The target was an SH3 domain-containing protein from Breznakia, possibly a single domain of a larger chain. Its binding site combined nonpolar side chains, many of them aromatic, with exposed backbone groups and several acidic residues in loops.

Target sequence: MEVYVIENHDGEGKFPTFPKGSKVENIIPCKQYTYWSSGVIDGYETYIPNTYIENNCLNCDYNPTELVVKAKDCVELIKVVFDWGYVKSKHGEYGWLPFGILYMK

Starting minibinder, 64 residues: PPPRRASRRARRNEEPQSPEGMRLLRRLAALLVRNGLMTEEEARLFIEANKYYDGEEFARWLEQ

Modelled complex:
Amino acid sequence: MEVYVIENHDGEGKFPTFPKGSKVENIIPCKQYTYWSSGVIDGYETYIPNTYIENNCLNCDYNPTELVVKAKDCVELIKVVFDWGYVKSKHGEYGWLPFGILYMK
Amino acid sequence: PPPRRASRRARRNEEPQSPEGMRLLRRLAALLVRNGLMTEEEARLFIEANKYYDGEEFARWLEQ
């Protein structure tokens, strides 16, 4: 689904893709981000959707890297997870953006 | 996703959306399911996760 960005986003963090089965350590539910937890995967501190964690391991491949975009950029929305969208840029790069900065049409 | 900069999350309200805001949020969730962007089960979690945000963010998806 094609959407466009309504404000700039300076992406934070560059992460490798963590494969399904990766252990998530130091899991702490986020008070401010419903259904997200902080944790450590392969030494990287990041946030993980609670639905991606099963028996303290990832239940799917996961790359938490945020995309860097400018307002009016078009991106392909791949999926929505709580308050974030996972998107593909016009240059073929994948990343996360806050859902609230995405606009249909 | 890494921790977001203080912006959208900083506007989280103490109370859930009004009935009208909840209606808009449910309509948005249904649109996302129809477009294959989430499952029906994920839509229930999406609604619960977003009920404390201003309805203005959801209306942008539906006003066009």
């Amino acid at each position: 689904m094609e959407v466009y960005v309504i404000e700039n986003h300076d992406g934070e963090g560059k992460f490798p893709t963590f494969p399904k089965g990766s252990k998530v350590e130091n899991i702490i539910p986020c008070k401010q981000y419903t259904y997200w937890s902080s944790g450590v995967i392969d030494g990287y501190e990041t946030y993980i959707p609670n639905t991606y964690i099963e028996n303290n391991c990832l239940n799917c491949d996961y790359n938490p890297t945020e995309l860097v975009v400018k307002a009016k950029d078009c991106v392909e929305l791949i999926k929505v997870v709580f308050d974030w969208g996972y998107v593909k840029s016009k240059h073929g790069e994948y990343g996360w953006l806050p859902f609230g900065i995405l606009y249909m049409k | 996703p890494p921790p977001r900069r203080a912006s959208r999350r900083a506007r989280r309200n103490e109370e859930p959306q009004s009935p009208e805001g909840m209606r808009l949020l449910r309509r948005l969730a249904a649109l996302l399911v129809r477009n294959g962007l989430m499952t029906e089960e994920e839509a229930r979690l999406f609604i619960e996760a977003n009920k404390y945000y201003d309805g203005e963010e959801f209306a942008r998806w539906l006003e066009q």

The binder began with a tail rich in proline and arginine, which lay against target residues including Trp36, Tyr47 and Trp84. Its three helices and their connecting loops covered the surface around the target's Val80, Phe82 and Phe99. This design served as the first running best, and each mutant was made from and compared with the running best at that point. All structures and outcomes described here were computed, and none was measured in an experiment.

## Mutant 1: R9S

R9S left predicted binding unchanged. In the binder's tail, Arg9 had no lasting contact, and Ser9 only grazed target Glu7. Binder Arg12 lost its hydrogen bond to target Thr34 at no evident cost. The starting design remained the running best.

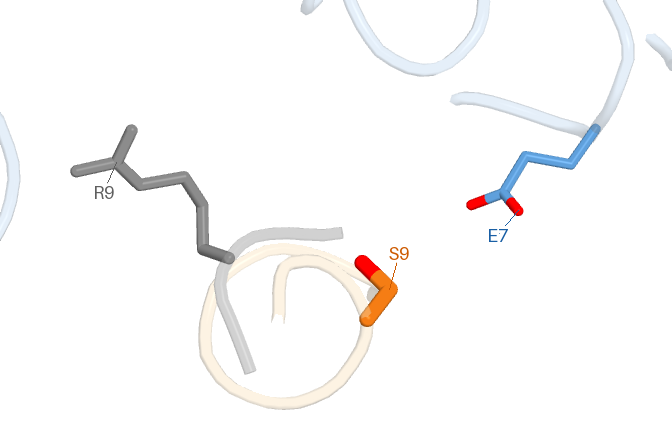
R9S near target Glu7, with the old side chain in gray, the new one in orange and the target in blue. Throughout, dashed lines are the polar contacts of just the one model drawn; the description keeps to bonds found in a majority of the models.

## Mutant 2: P1W/R12H/N35Y

P1W/R12H/N35Y was computed to be neutral and was not kept. Binder Pro1 had rested on target Trp36 and Trp96, whereas the larger Trp1 met Trp36, Tyr47, Glu66 and Trp84. In helix 1, Tyr35 retained the contact with target Met1 and added Met104. However, His12 lacked the hydrogen bond to target Thr34, and binder Pro3 and Arg5 lost contacts, so gains and losses may have cancelled.

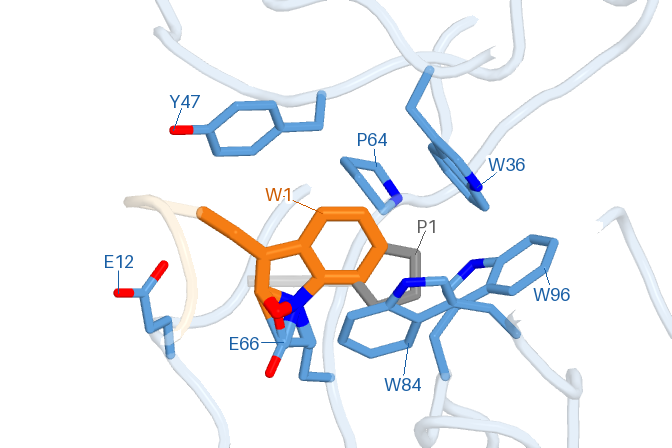
P1W among target Glu12, Trp36, Tyr47, Pro64, Glu66, Trp84 and Trp96.

## Mutant 3: P2L

With P2L, computed binding stayed level. Tail position 2 exchanged target Glu12 and Glu66 for Glu45, while binder Arg5 gave up its salt bridge with target Glu12 and settled against Tyr33. The tail apparently found an equivalent arrangement, and the running best stood.

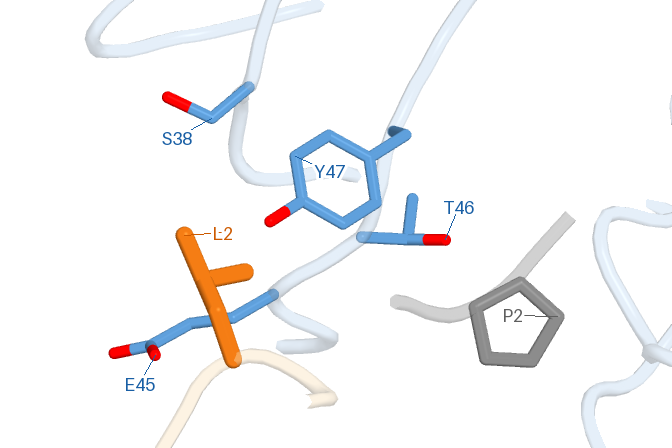
P2L beside target Ser38, Glu45, Thr46 and Tyr47.

## Mutant 4: R8E

The charge reversal R8E was predicted to be harmless, but was not adopted. In the tail, Arg8 had formed a salt bridge with target Glu7, and Glu8 found no stable partner. That bridge probably contributed little, as is common when water competes for both charges.

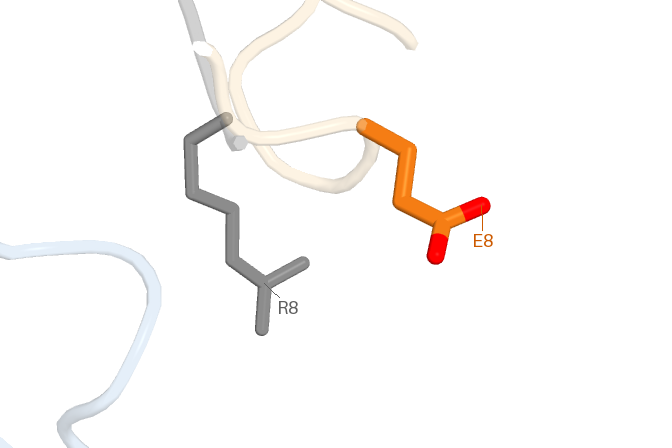
R8E, with no target residue close enough to be drawn.

## Mutant 5: L32Q/Y53Q/Q64R

L32Q/Y53Q/Q64R greatly reduced predicted binding and was discarded. Leu32 in helix 1 had covered target Val80 and Phe99; in the binder's loops, Tyr53 had hydrogen-bonded to target Asp83 and Gln64 had brushed Tyr103. The mutant could not be placed reliably, so its contacts were unknown. Polar glutamine plausibly suited the Val80 patch poorly, though any of the replacements could have contributed.

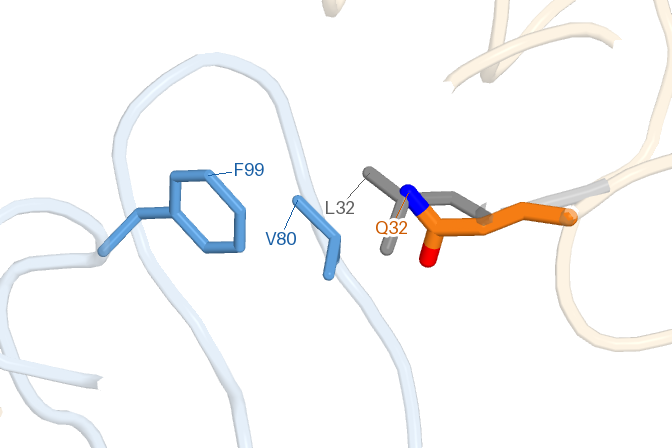
L32Q laid onto the earlier design's pose, beside target Val80 and Phe99.

## Mutant 6: A10G

A10G made no appreciable difference to predicted binding. Neither alanine nor the more flexible glycine held a contact at this tail position. The salt bridge from binder Arg5 to target Glu12 disappeared again, suggesting that it was dispensable. The starting design was retained.

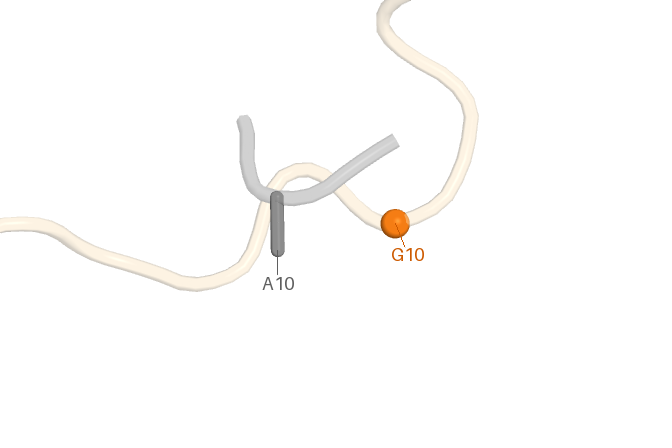
A10G, with no target residue within drawing range.

## Mutant 7: L37E/E48D/R60M

Computed binding went down with L37E/E48D/R60M, which was dropped. Leu37, in the loop after helix 1, had nestled among target Met1, Leu77, Ile78 and Lys79, with a backbone hydrogen bond to Val80. Glu48 in helix 2 had touched target Tyr35, and Arg60 in helix 3 had met Ile6 and Tyr103. The new pose was uncertain. Placing a charge in the leucine's largely nonpolar niche was one possible cause.

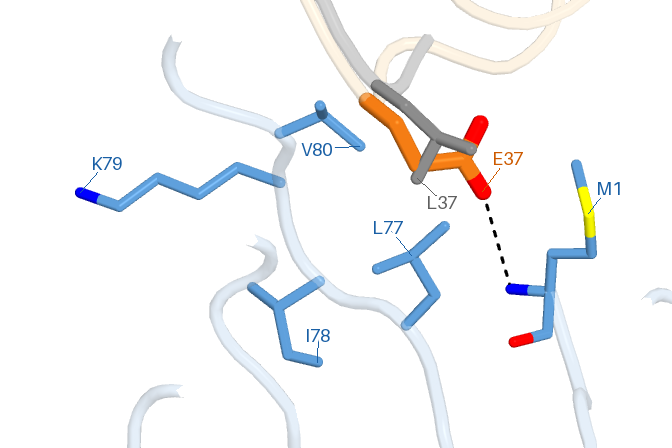
L37E with target Met1, Leu77, Ile78, Lys79 and Val80.

## Mutant 8: L37E/L45E/E57A

L37E/L45E/E57A was predicted to be very harmful and was rejected. Besides Leu37, it removed Leu45 of helix 2, which had leaned on target Tyr35 and Phe82, and Glu57 of helix 3, which had scarcely reached Gly100. No dependable pose emerged. Burying carboxylates is costly, so turning two interface leucines into glutamates offered a likely, though unproven, explanation.

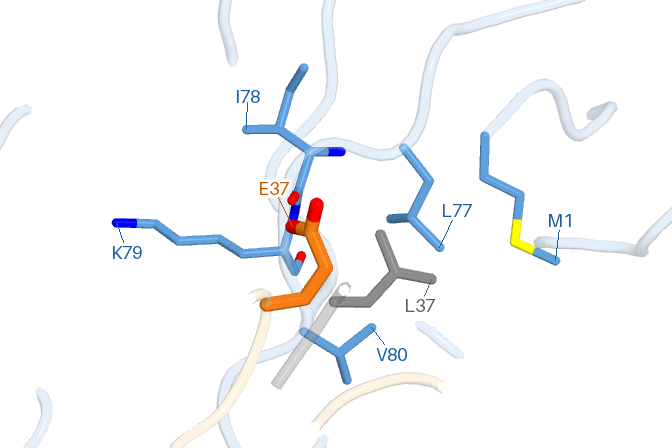
L37E laid onto the earlier design's pose, near target Met1 and Leu77 through Val80.

## Mutant 9: P3E

Predicted binding was unchanged by P3E, and the replacement was not kept. In the tail, Glu3 lay against target Tyr47 as Pro3 had. Elsewhere, binder Phe58 gained a contact with target Phe99, while binder Arg5 and Trp61 let go of target Glu12 and Met1, respectively.

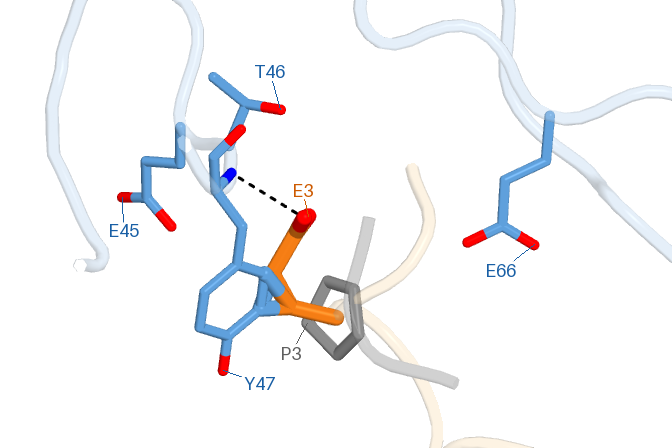
P3E next to target Glu45, Thr46, Tyr47 and Glu66.

## Mutant 10: R5D/E57S/W61Y

R5D/E57S/W61Y was predicted to be harmless, leaving the running best in place. Neither Asp5 nor Ser57 held a target contact. In helix 3, Trp61 had spanned target Met1, Val3, Leu77, Phe99, Leu102 and Met104, while the smaller Tyr61 reached only Leu102, Tyr103 and Met104. It preserved an aromatic ring and a hydrogen bond to the Leu102 backbone, which may have been enough.

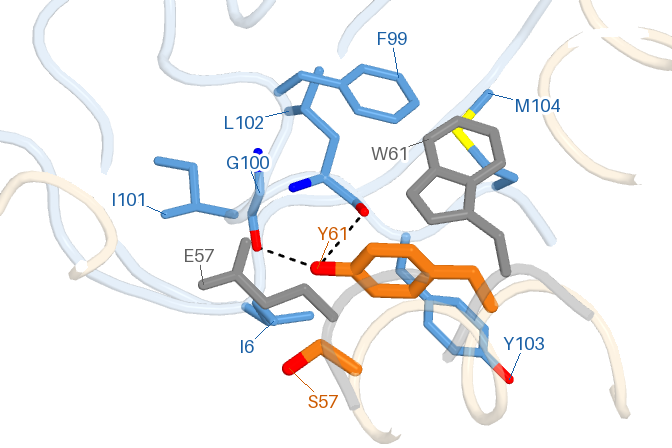
W61Y and E57S with target Ile6 and Phe99 through Met104.

## Mutant 11: R4K

Computed binding held steady with R4K. Tail residue Arg4 had lain against target Tyr33 and Trp84. Lys4 instead hydrogen-bonded to the backbone of target Asp10 and, through its own backbone, to Tyr33, while binder Arg5 lost its salt bridge. This seemed another even trade, and it was not carried forward.

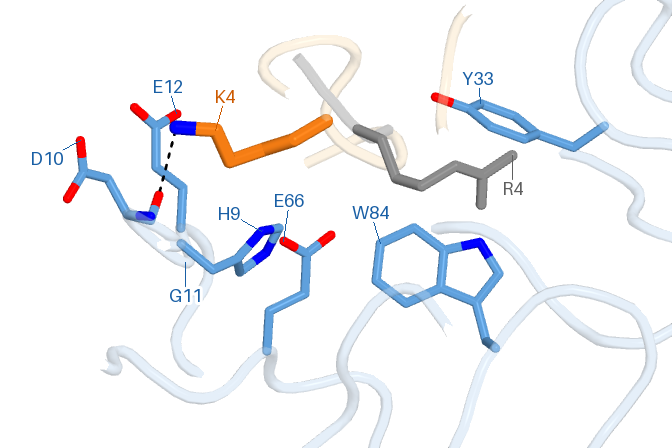
R4K near target His9, Asp10, Gly11, Glu12, Tyr33, Glu66 and Trp84.

## Mutant 12: R8Q/L32P/L45I

R8Q/L32P/L45I was computed to be strongly unfavorable and was set aside. Binder Arg8 had paired with target Glu7, Leu32 with Val80 and Phe99, and Leu45 with Tyr35 and Phe82. The mutant's placement was too uncertain to reveal new contacts. Proline lacks the backbone hydrogen that a helix needs, so Pro32 may have distorted helix 1, although its effect was not isolated.

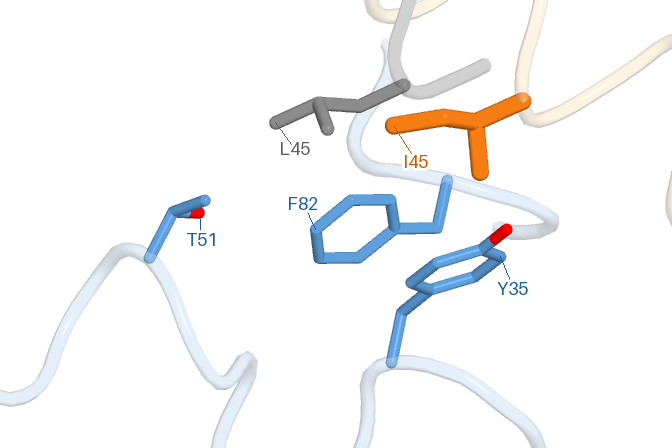
L45I with target Tyr35, Thr51 and Phe82.

## Mutant 13: P2L/R9S/A10G

P2L/R9S/A10G improved predicted binding and became the running best. Where binder Pro2 had touched target Glu12 and Glu66, Leu2 lay among Trp36, Pro64, Trp84 and Trp96, with its backbone hydrogen-bonded to Glu66. Positions 9 and 10 still had no lasting contacts. Binder Pro3 gained target Trp36 and Arg4 gained His9 and Asp10, while binder Arg5 lost target Glu12 and Leu45 lost Phe82.

Each replacement had been neutral alone, so the benefit appeared to depend on combining them. Perhaps a more flexible tail let the nonpolar leucine reach the tryptophan cluster.

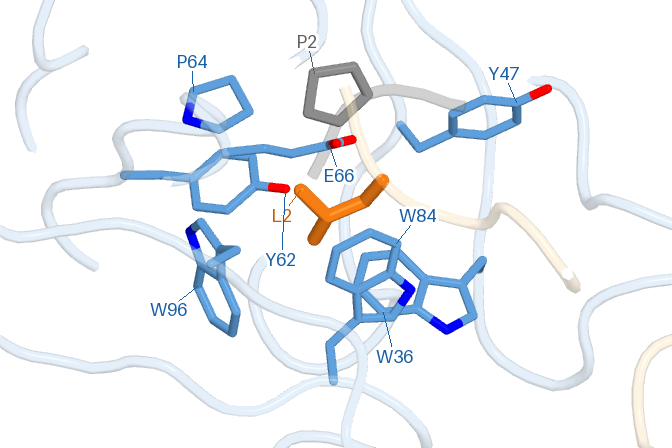
P2L among target Trp36, Tyr47, Tyr62, Pro64, Glu66, Trp84 and Trp96.

## Mutant 14: E57I

Computed binding went up with E57I, which was carried forward. In helix 3, both Glu57 and Ile57 sat against target Gly100. Glycine leaves its backbone exposed, and a nonpolar side chain may have covered it at less cost than a carboxylate. Binder Leu45 also regained target Phe82. In the tail, Arg4 and Ser9 gained hydrogen bonds to target Tyr33 and Glu7, while Pro1 and Leu2 shed some packing.

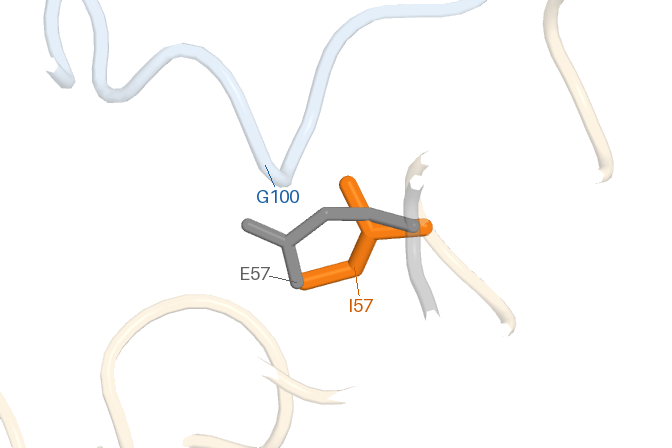
E57I beside target Gly100.

## Mutant 15: L2P/R60H/W61F

With L2P/R60H/W61F, predicted binding was sharply reduced, and the running best stood. Binder Pro2 lacked the leucine's backbone hydrogen bond to target Glu66 and merely skimmed Tyr47. In helix 3, His60 kept target Ile6 but lost the arginine's hydrogen bond to the Gly100 backbone.

Binder Phe61 retained most of the tryptophan's packing and made a backbone hydrogen bond with target Met104, but its ring could not donate one to Leu102. The lost bonds may together have explained the drop, which could not be assigned to one replacement.

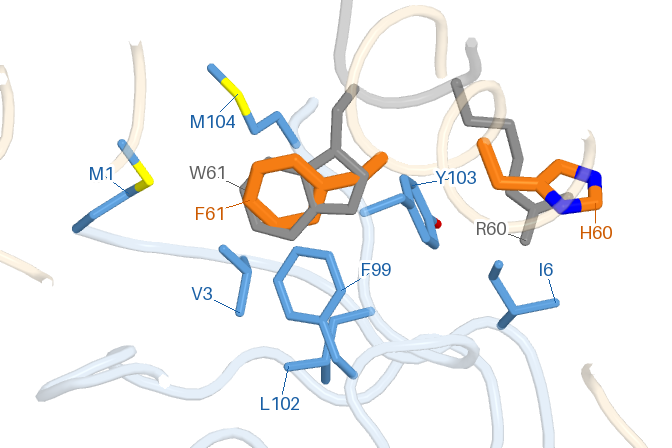
W61F and R60H with target Met1, Val3, Ile6, Phe99, Leu102, Tyr103 and Met104.

## Mutant 16: G55P

G55P was predicted to be helpful and joined the running best. Neither residue had a persistent target contact, and the only interface change was a lost backbone hydrogen bond from binder Arg4 to target Tyr33. The contacts therefore did not explain the gain. Proline often suits the first turn of a helix and may have steadied the start of helix 3.

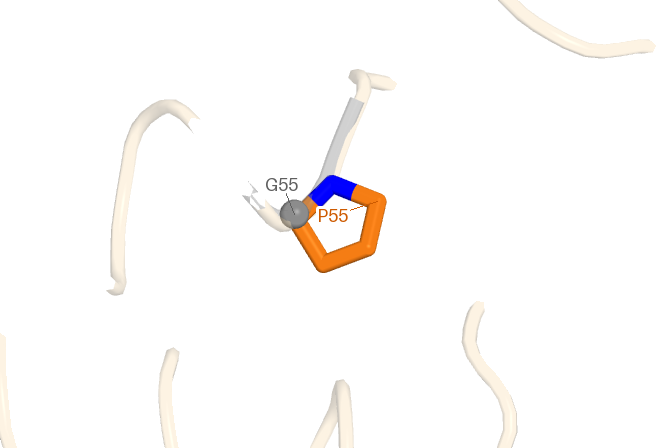
G55P, with no target residue near enough to appear.

## Mutant 17: L32I

L32I left predicted binding unchanged and was not adopted. From helix 1, Ile32 covered target Val80 and Phe99 as leucine had, suggesting that either nonpolar shape would serve. Binder Met38 lost its contact with target Val80, and binder Gln64 gained one with Met104.

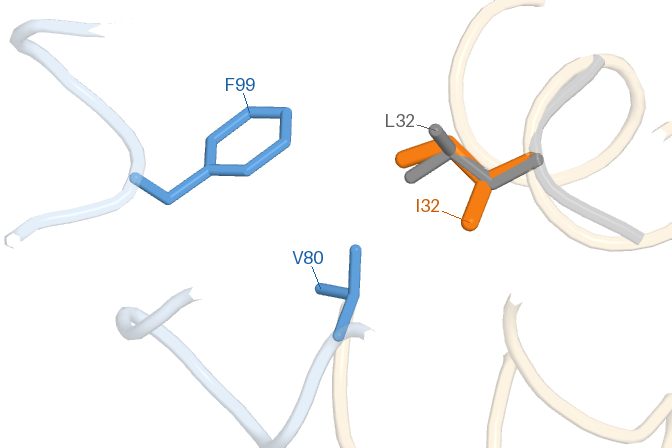
L32I against target Val80 and Phe99.

## Mutant 18: L37D

L37D was computed to be unfavorable and was rejected. In the binder's loop, Asp37 kept the backbone hydrogen bond with target Val80 and still touched Leu77, but lost Met1, Ile78 and Lys79. Binder Leu32, Arg60 and Trp61 each lost a contact too. The short, charged side chain apparently could not fill the leucine's niche, consistent with both mutants containing L37E.

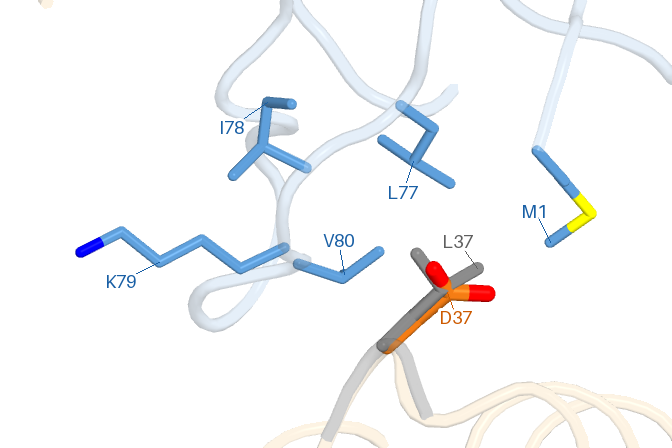
L37D among target Met1, Leu77, Ile78, Lys79 and Val80.

## The final design

The best design overall was mutant 16, which carried P2L/R9S/A10G/G55P/E57I. Its predicted binding was greatly improved over the start, and its interface was modelled with confidence.

Final sequence: PLPRRASRSGRRNEEPQSPEGMRLLRRLAALLVRNGLMTEEEARLFIEANKYYDPEIFARWLEQ

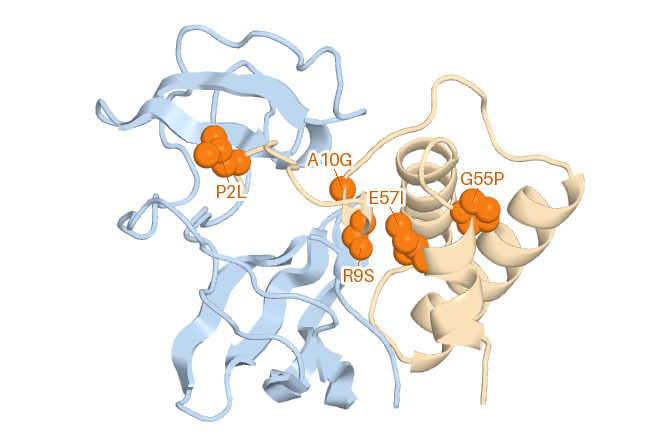
The whole final complex, with the target in pale blue, the binder in pale orange and the side chains that differ from the start as orange spheres.

## What this target wants from a binder

The predictions favored nonpolar coverage of target Val80 and Phe99, supplied jointly by binder Leu28, Leu32, Met38 and Phe46, with isoleucine also accepted at position 32. Binder Leu45 and Ala49 extended this surface over target Phe82, and Asn50 and Tyr53 added hydrogen bonds to the Phe82 backbone and to Asp83. The clearest single preference was for leucine over aspartate at binder position 37, beside target Met1 and Leu77 through Lys79.

In helix 3, the predictions favored proline at position 55 and isoleucine at 57, the latter over target Gly100. Position 61 accepted tryptophan or tyrosine, both aromatic and able to donate a hydrogen bond to the backbone of target Leu102. The tail did best with Leu2, Ser9 and Gly10 together. Its contacts shifted readily, with Pro1 finally occupying the target's tryptophan cluster, and its salt bridges appeared expendable.

The predictions argued against an acidic residue at binder position 37. With less certainty, because these replacements came in groups, they also disfavored glutamine or proline at 32, glutamate at 45, and the joint loss of hydrogen bonds from positions 2, 60 and 61.